# Fitting a nanobody to a mixed aromatic and charged surface

A surface that mixes aromatic rings with charged side chains poses a chemical problem: a binder must cover the nonpolar parts without stranding charges away from water. Our example is a largely helical site on an integrase-like protein from Sphingobacteriaceae, and the binder is a nanobody. All structures and binding effects here are computed, not measured.

Target sequence: MRTNINLLFYLKKRSTYKNGPVAIYLRFTVDGQRAEASTGKTCDPSRWNTQADRAIGTKEDARTLNSYLDTLQAKAQEIHRWMTANDEMVTAESLKNRFIYW

Starting nanobody: QVQLVESGGGLVQPGGSLRLSCVDSRSDLEVLLENWYRQAPGKERELVAALINGGITDYADSVKGRFTISRDNAKNTVYLQMRDLKPEDTAVYYCNLFALGLPGLAPWGQGTQVTVSS

Folding the sequences together gives this model.
Amino acid sequence: MRTNINLLFYLKKRSTYKNGPVAIYLRFTVDGQRAEASTGKTCDPSRWNTQADRAIGTKEDARTLNSYLDTLQAKAQEIHRWMTANDEMVTAESLKNRFIYW
Amino acid sequence: QVQLVESGGGLVQPGGSLRLSCVDSRSDLEVLLENWYRQAPGKERELVAALINGGITDYADSVKGRFTISRDNAKNTVYLQMRDLKPEDTAVYYCNLFALGLPGLAPWGQGTQVTVSS
Repeated sequence: MRTNINLLFYLKKRSTYKNGPVAIYLRFTVDGQRAEASTGKTCDPSRWNTQADRAIGTKEDARTLNSYLDTLQAKAQEIHRWMTANDEMVTAESLKNRFIYW
Repeated sequence: QVQLVESGGGLVQPGGSLRLSCVDSRSDLEVLLENWYRQAPGKERELVAALINGGITDYADSVKGRFTISRDNAKNTVYLQMRDLKPEDTAVYYCNLFALGLPGLAPWGQGTQVTVSS
């Protein structure tokens, strides 16, 4: 069965957040269920475009970060395509596990 | 299937240098992302360095200026040159890659141990 997925990069603030860069996470949403994986990158909230789920600006640091996030999104989409083609069950957790371990 | 083999670890004194190597078994892949991760005992695996689209480099703040990621396309080898090593760099180091057309990423290898102690 083909399953629709949604991918979103977001800043995961801790409840005690003060200021400074925040870790960027990739959220996998499948049939209303969510899972997430760290991207290993951070971004200051003032430099993050939530609607675009990317860093603001065209300077080299933003372009480098956005290129990295683009490749992570491509990775998740390729894994989803492969799992679908091989009749593997796609859930938020299974997609995340493949993303992290493979 | 792609297999990744890490090597080059060892025991080194603080301030020393090591160069880690990661060889993949397939030379025909369009590799879009090559990473080095490390994992210290009791800690989560953390991203150390990334080589993006074969040219753009990025590093964790803790290793900037000390570590350099590079690739030798003729040898299908990614390197992590580590300089000015510190005890907190002690960990097992793993490489990882993403390529188009690959069914997922290759499984994590066994890694290579780096130990920095006097």

Numbering runs sequentially along each chain, not by an antibody scheme. Each step makes replacements in the working design, the best one so far.

## 1. A106D

With A106D in place, binding is expected to decrease relative to the starting design. Ala106, in the binder's CDR3 loop, only grazes target Trp102, and the aspartate variant cannot be placed reliably. A charge may be unwelcome beside that ring, though so faint a contact explains little. Alanine stays.

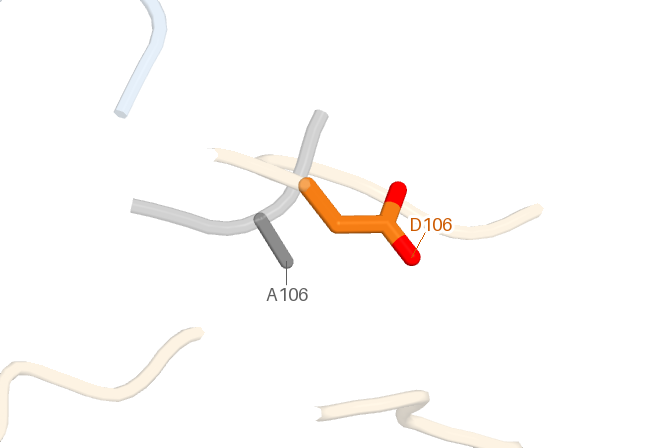
A106D, with the old side chain gray and the new one orange; target residues, blue in close-ups, are too distant to appear here. Here and below, any dashes link polar atoms that lie close in one sampled model; the description keeps to bonds found in a majority of the models.

## 2. D58V

Consider D58V: predicted affinity rises above that of the working design. In CDR2, Asp58 forms a salt bridge with target Lys41 and rests against target Thr64. Valine instead lies against the target's Lys41 and Tyr68.

Binder Asp61 takes over the salt bridge and hydrogen-bonds to target Thr42, while the backbone of binder Tyr59 bonds to target Lys41. Although binder Leu33 loses contact with target Tyr68, the interface seems to profit by adding nonpolar contact while keeping the lysine paired. We carry D58V forward.

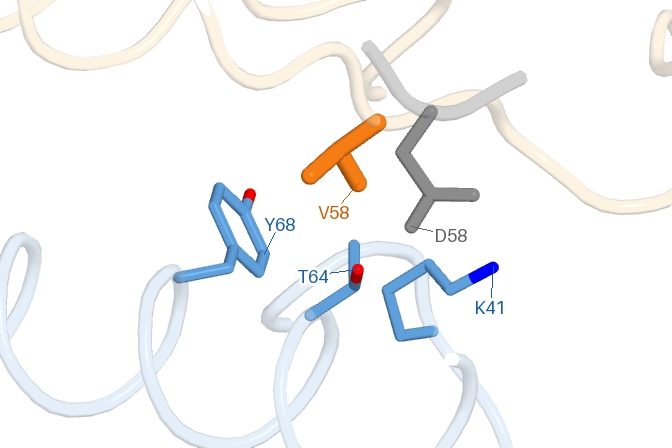
D58V beside target Lys41, Thr64 and Tyr68.

## 3. V58Q

The computed affinity conferred by V58Q trails that of the working design by a wide margin. Valine's fit against target Lys41 and Tyr68 gives way to an uncertain binding geometry. Glutamine is longer, more flexible and polar, and probably covers the ring less well. Valine remains.

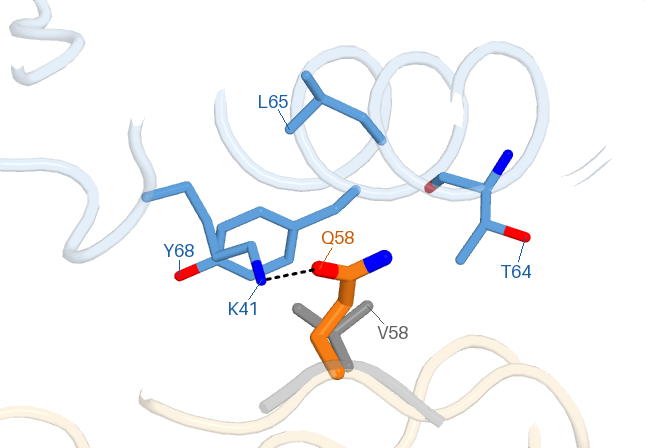
V58Q with target Lys41, Thr64, Leu65 and Tyr68.

## 4. I52K

Should I52K be made, recognition of the target is predicted to deteriorate sharply. Ile52 in CDR2 also leans on target Tyr68, and no dependable complex emerges with lysine. The likely cost is exchanging a branched hydrocarbon for a charge that needs water. We keep isoleucine.

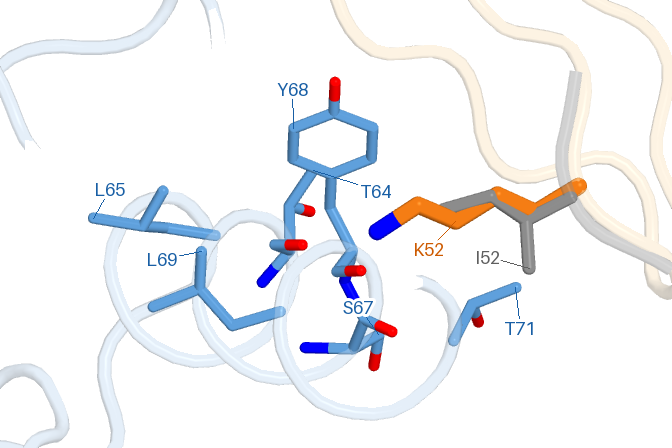
I52K laid onto the earlier design's pose, near target Ser67, Tyr68 and Thr71.

## 5. Y59L, G101L and G104D

Taken together, Y59L, G101L and G104D appear to disfavor modelled binding strongly. Beforehand, the backbones of binder Tyr59 and Gly101 hydrogen-bond to target Lys41 and Glu78 respectively, and binder Gly104 brushes target Trp102. Afterward, the binder's position is unclear. Losing two glycines could restrict the shapes open to CDR3, but we cannot isolate a cause. None is kept.

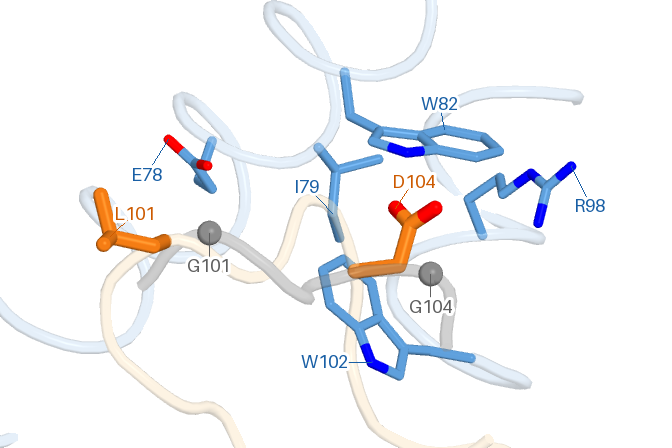
G101L and G104D laid onto the earlier pose, near target Glu78, Trp82 and Trp102.

## 6. L33F

Judged against the working design, the L33F variant's predicted hold on the target is far looser. Leu33 in CDR1 sits against target Thr71, whereas the variant finds no convincing placement. Both side chains are hydrophobic, so the ring's size or shape is the probable difficulty. Leucine stays.

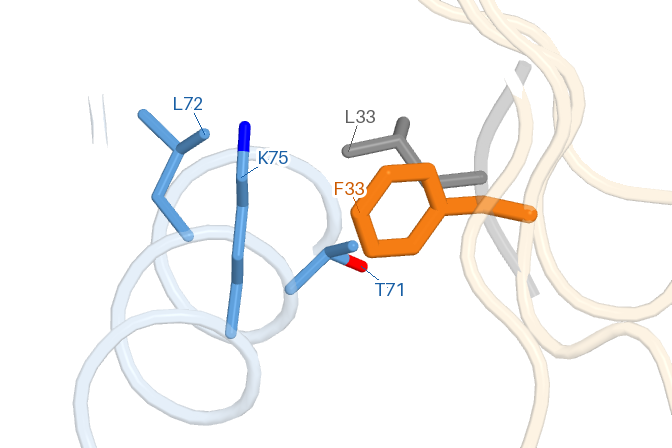
L33F beside target Thr71, Leu72 and Lys75.

## 7. G104P

Once G104P is introduced, binding is expected to increase over the working design. Gly104 in CDR3 hardly reaches target Trp102, but proline nestles against the target's Trp82, Arg98 and Trp102. Its ring offers a compact surface suited to tryptophan faces, and it may also steady the loop. G104P joins the working design.

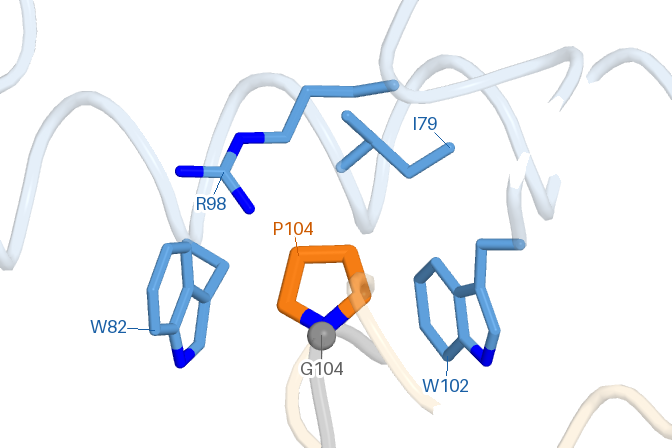
G104P among target Ile79, Trp82, Arg98 and Trp102.

## 8. A106S

Consider A106S: relative to the working design, predicted affinity is essentially neither raised nor lowered. Alanine and serine both merely skim target Tyr101, so a small hydroxyl at this edge of CDR3 presumably has little to gain or lose. The working design is unchanged.

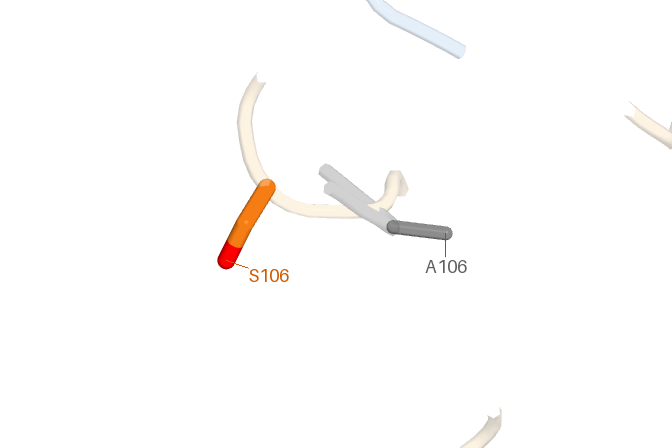
A106S, with the old binder laid onto the new pose and no target residue close enough to draw.

## 9. L102P

The modelled affinity conferred by L102P roughly equals that of the working design. Leu102 in CDR3 has only glancing contact with target Trp102, while proline meets target Trp82. Binder Pro103 gains contact with target Trp102, but binder Pro104 leaves target Trp82. The loop seems simply to redistribute its contacts, and we retain leucine.

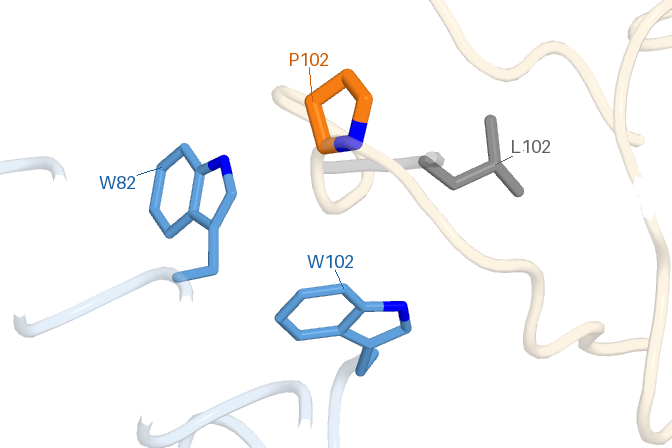
L102P with target Trp82 and Trp102.

## 10. L33N, V58I and L100V

Should L33N, V58I and L100V be made, recognition is expected to deteriorate greatly. The original residues touch target Thr71, the target's Lys41 and Tyr68, and target Glu78, respectively; the variant has no trustworthy arrangement. With all three CDR loops altered, we cannot separate added polarity at position 33 from changed shape at the others. All are discarded.

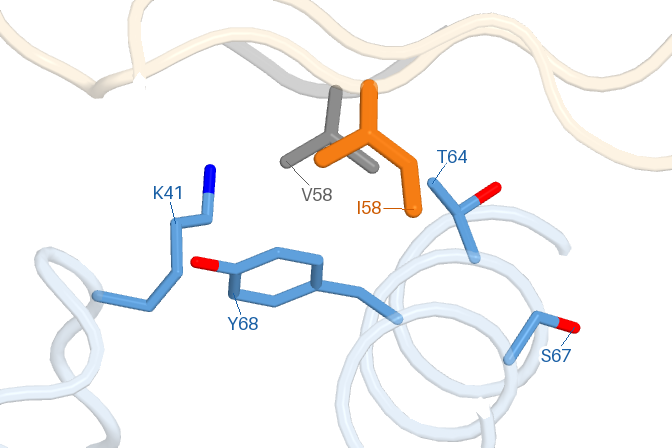
V58I near target Lys41, Thr64, Ser67 and Tyr68.

## 11. I52V, I56K and A106S

As a set, I52V, I56K and A106S appear to favor computed binding. Val52 preserves isoleucine's contacts with target Ser67 and Tyr68. Lys56, also in CDR2, keeps the contact with target Thr64 and adds a salt bridge to target Glu60. Binder position 106 still skims target Tyr101, and framework Leu47 loses contact with target Tyr68.

The salt bridge is a plausible source of the gain, since A106S alone changes little, but no variant isolates I56K. All three are carried forward.

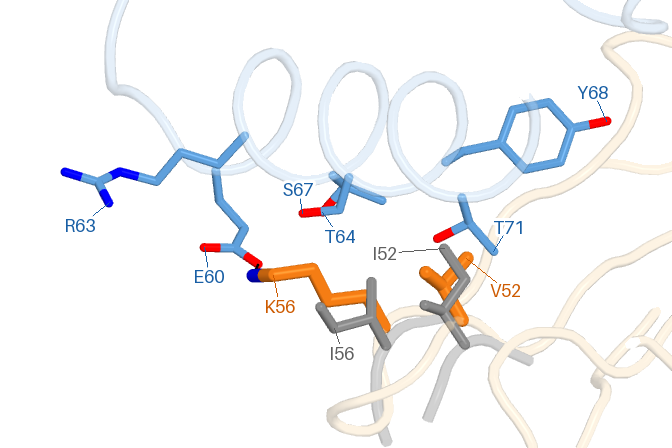
I52V and I56K with target residues including Glu60, Thr64, Ser67 and Tyr68.

## 12. V52S

Against the working design, the V52S variant's hold is predicted to be much looser. Valine covers target Ser67 and Tyr68, and with serine the complex is poorly defined. Together with the lysine result, this suggests that binder position 52 needs nonpolar bulk. Valine stays.

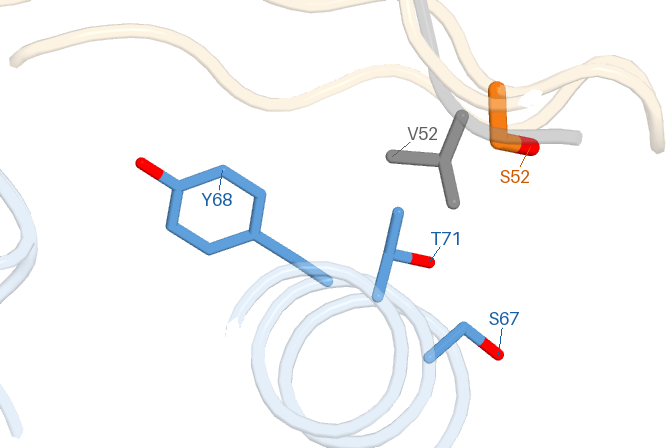
V52S laid onto the earlier pose, beside target Ser67, Tyr68 and Thr71.

## 13. L33Y

With L33Y, binding is expected to fall far below that of the working design. Binder Leu33 now rests on target Tyr68, and the tyrosine variant cannot be positioned with confidence. Phenylalanine fares similarly, which points to the aromatic ring more than the hydroxyl. We keep leucine.

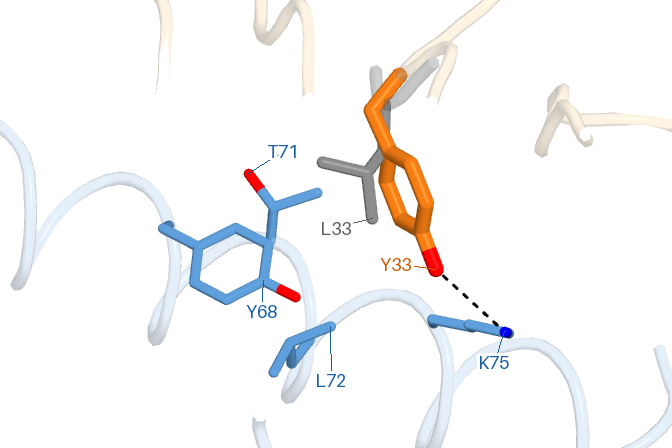
L33Y among target Tyr68, Thr71, Leu72 and Lys75.

## 14. N53K

Consider N53K: the binder's predicted affinity is raised relative to the working design. Neither asparagine nor lysine at this CDR2 position makes a persistent contact with the target, so the contacts do not explain the gain. N53K enters the working design.

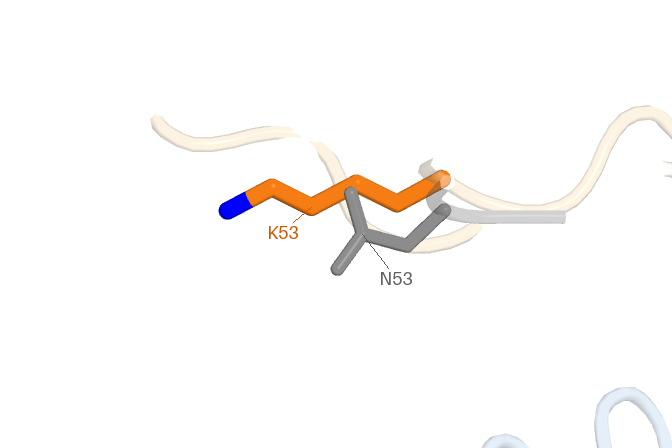
N53K, with no target residue near enough to show.

## 15. V52I, L100S and L105E

The affinity computed for V52I, L100S and L105E together trails that of the working design. Binder position 52 still meets target Ser67 and Tyr68, and position 100 still grazes target Glu78. In CDR3, however, Leu105 lies against target Trp82, whereas glutamate only brushes target Tyr101 and Trp102.

Binder Phe98 also loses target Thr71, although binder Gly101 gains a backbone hydrogen bond to target Glu78 and binder Pro104 settles against target Arg98. Losing the leucine–tryptophan contact is a reasonable but unproven explanation. None is retained.

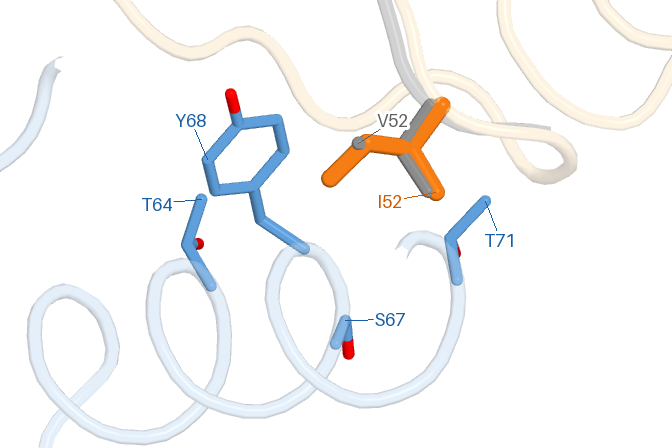
V52I with target Thr64, Ser67, Tyr68 and Thr71.

## 16. L102F

Should L102F be made, modelled recognition deteriorates severely. Binder Leu102 by now sits against target Trp102, which phenylalanine scarcely reaches. Binder Phe98 loses the target's Thr71 and Trp102, and binder Pro104 loses its backbone hydrogen bond to target Arg98. The bulkier side chain seems to unsettle the surrounding loop, so leucine remains.

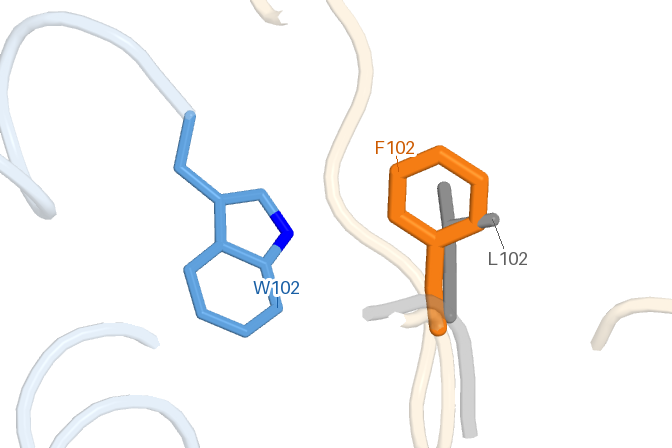
L102F beside target Trp102.

## 17. A50L, G101K and P104L

In combination, A50L, G101K and P104L are predicted to disfavor binding heavily. In the working design, Ala50 touches target Tyr68 and Gly101 grazes target Glu78. Binder Pro104 fits against target Ile79, Trp82 and Trp102 while its backbone bonds to target Arg98. The variant yields no reliable geometry. Crowding at the tyrosine or a reshaped CDR3 could each be responsible, and we keep none of the three.

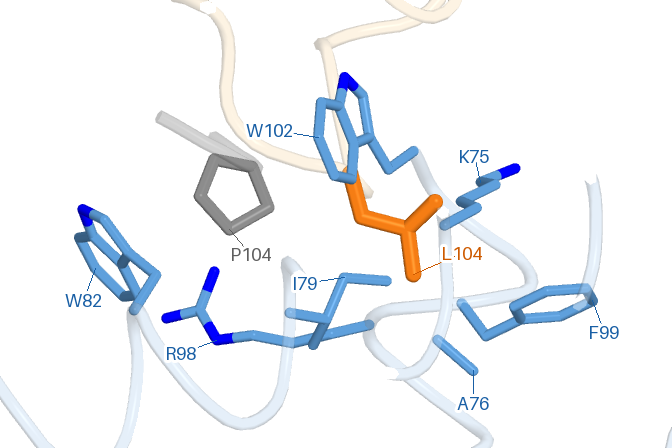
P104L laid onto the earlier pose, near target Ile79, Trp82, Arg98 and Trp102.

## 18. T57A

Judged against the working design, the T57A variant's computed hold is about as firm. Either residue at this CDR2 position makes only marginal contact with target Thr64. Binder Val58 gains contact with that threonine while binder Asp61 loses its salt bridge to target Lys41, changes that may offset each other. Binder Thr57 stays.

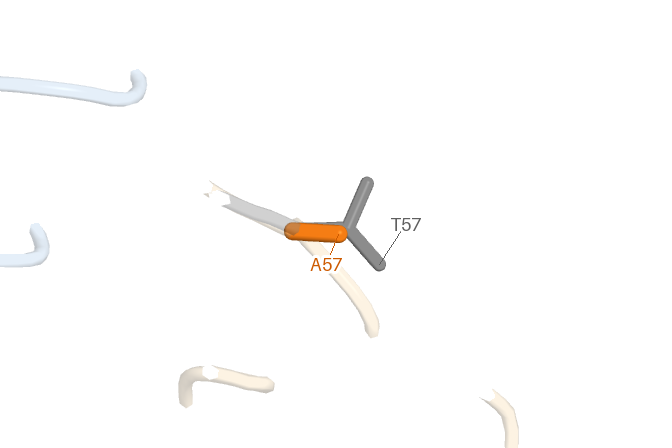
T57A, with no target residue within drawing distance.

## 19. L100Q, P104L and S106I

Once L100Q, P104L and S106I are introduced, binding is expected to drop far below that of the working design. Binder Leu100 and Ser106 only skim target Glu78 and Tyr101 respectively, whereas Pro104 engages the target's Ile79, Trp82, Arg98 and Trp102. The variant's placement is unresolved. Suspicion falls on P104L, shared with step 17, but it is never tested alone. The set is dropped.

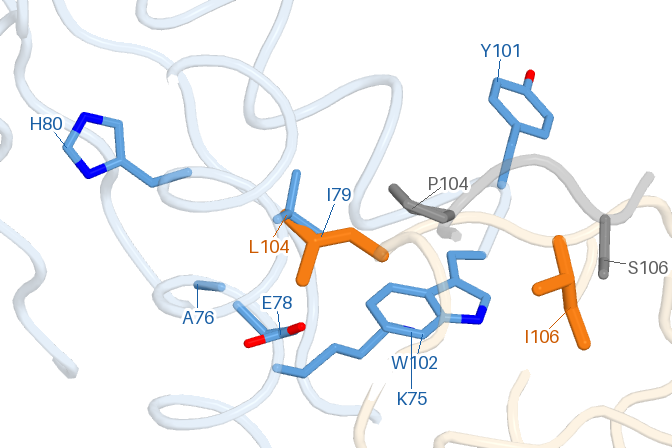
P104L and S106I laid onto the earlier pose, near target Glu78, Ile79, Tyr101 and Trp102.

## What this target asks of a binder

The best design overall comes from step 14 and carries I52V, N53K, I56K, D58V, G104P and A106S. It is predicted to bind far better than the start, with moderate confidence in the modelled interface.

Final nanobody: QVQLVESGGGLVQPGGSLRLSCVDSRSDLEVLLENWYRQAPGKERELVAALVKGGKTVYADSVKGRFTISRDNAKNTVYLQMRDLKPEDTAVYYCNLFALGLPPLSPWGQGTQVTVSS

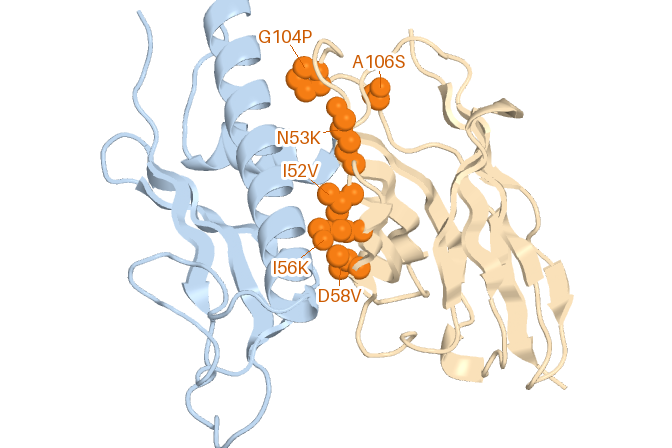
The final complex, with the target pale blue, the binder pale orange and side chains that differ from the start as orange spheres.

Around target Tyr68, the predictions favor modest aliphatic side chains: the binder's Leu33, Ala50, Val52 and Val58. Complementary charges flank this patch, with binder Lys56 pairing with target Glu60 and binder Asp61 with target Lys41. Lysine is also favored at binder position 53, for no evident structural reason.

Around target Trp82 and Trp102, they favor a nonpolar CDR3, with proline at position 104 supported by Leu102, Pro103 and Leu105. Binder Phe98 spans the target's Thr71 to Glu78 stretch and Trp102, and framework Trp108 covers target Tyr101.

The predictions argue against aromatic rings at binder positions 33 and 102, lysine or serine at 52, aspartate or glutamine at 58, and aspartate at 106. They favor closely fitted nonpolar groups on the target's rings, with charges placed where they can reach a partner or water.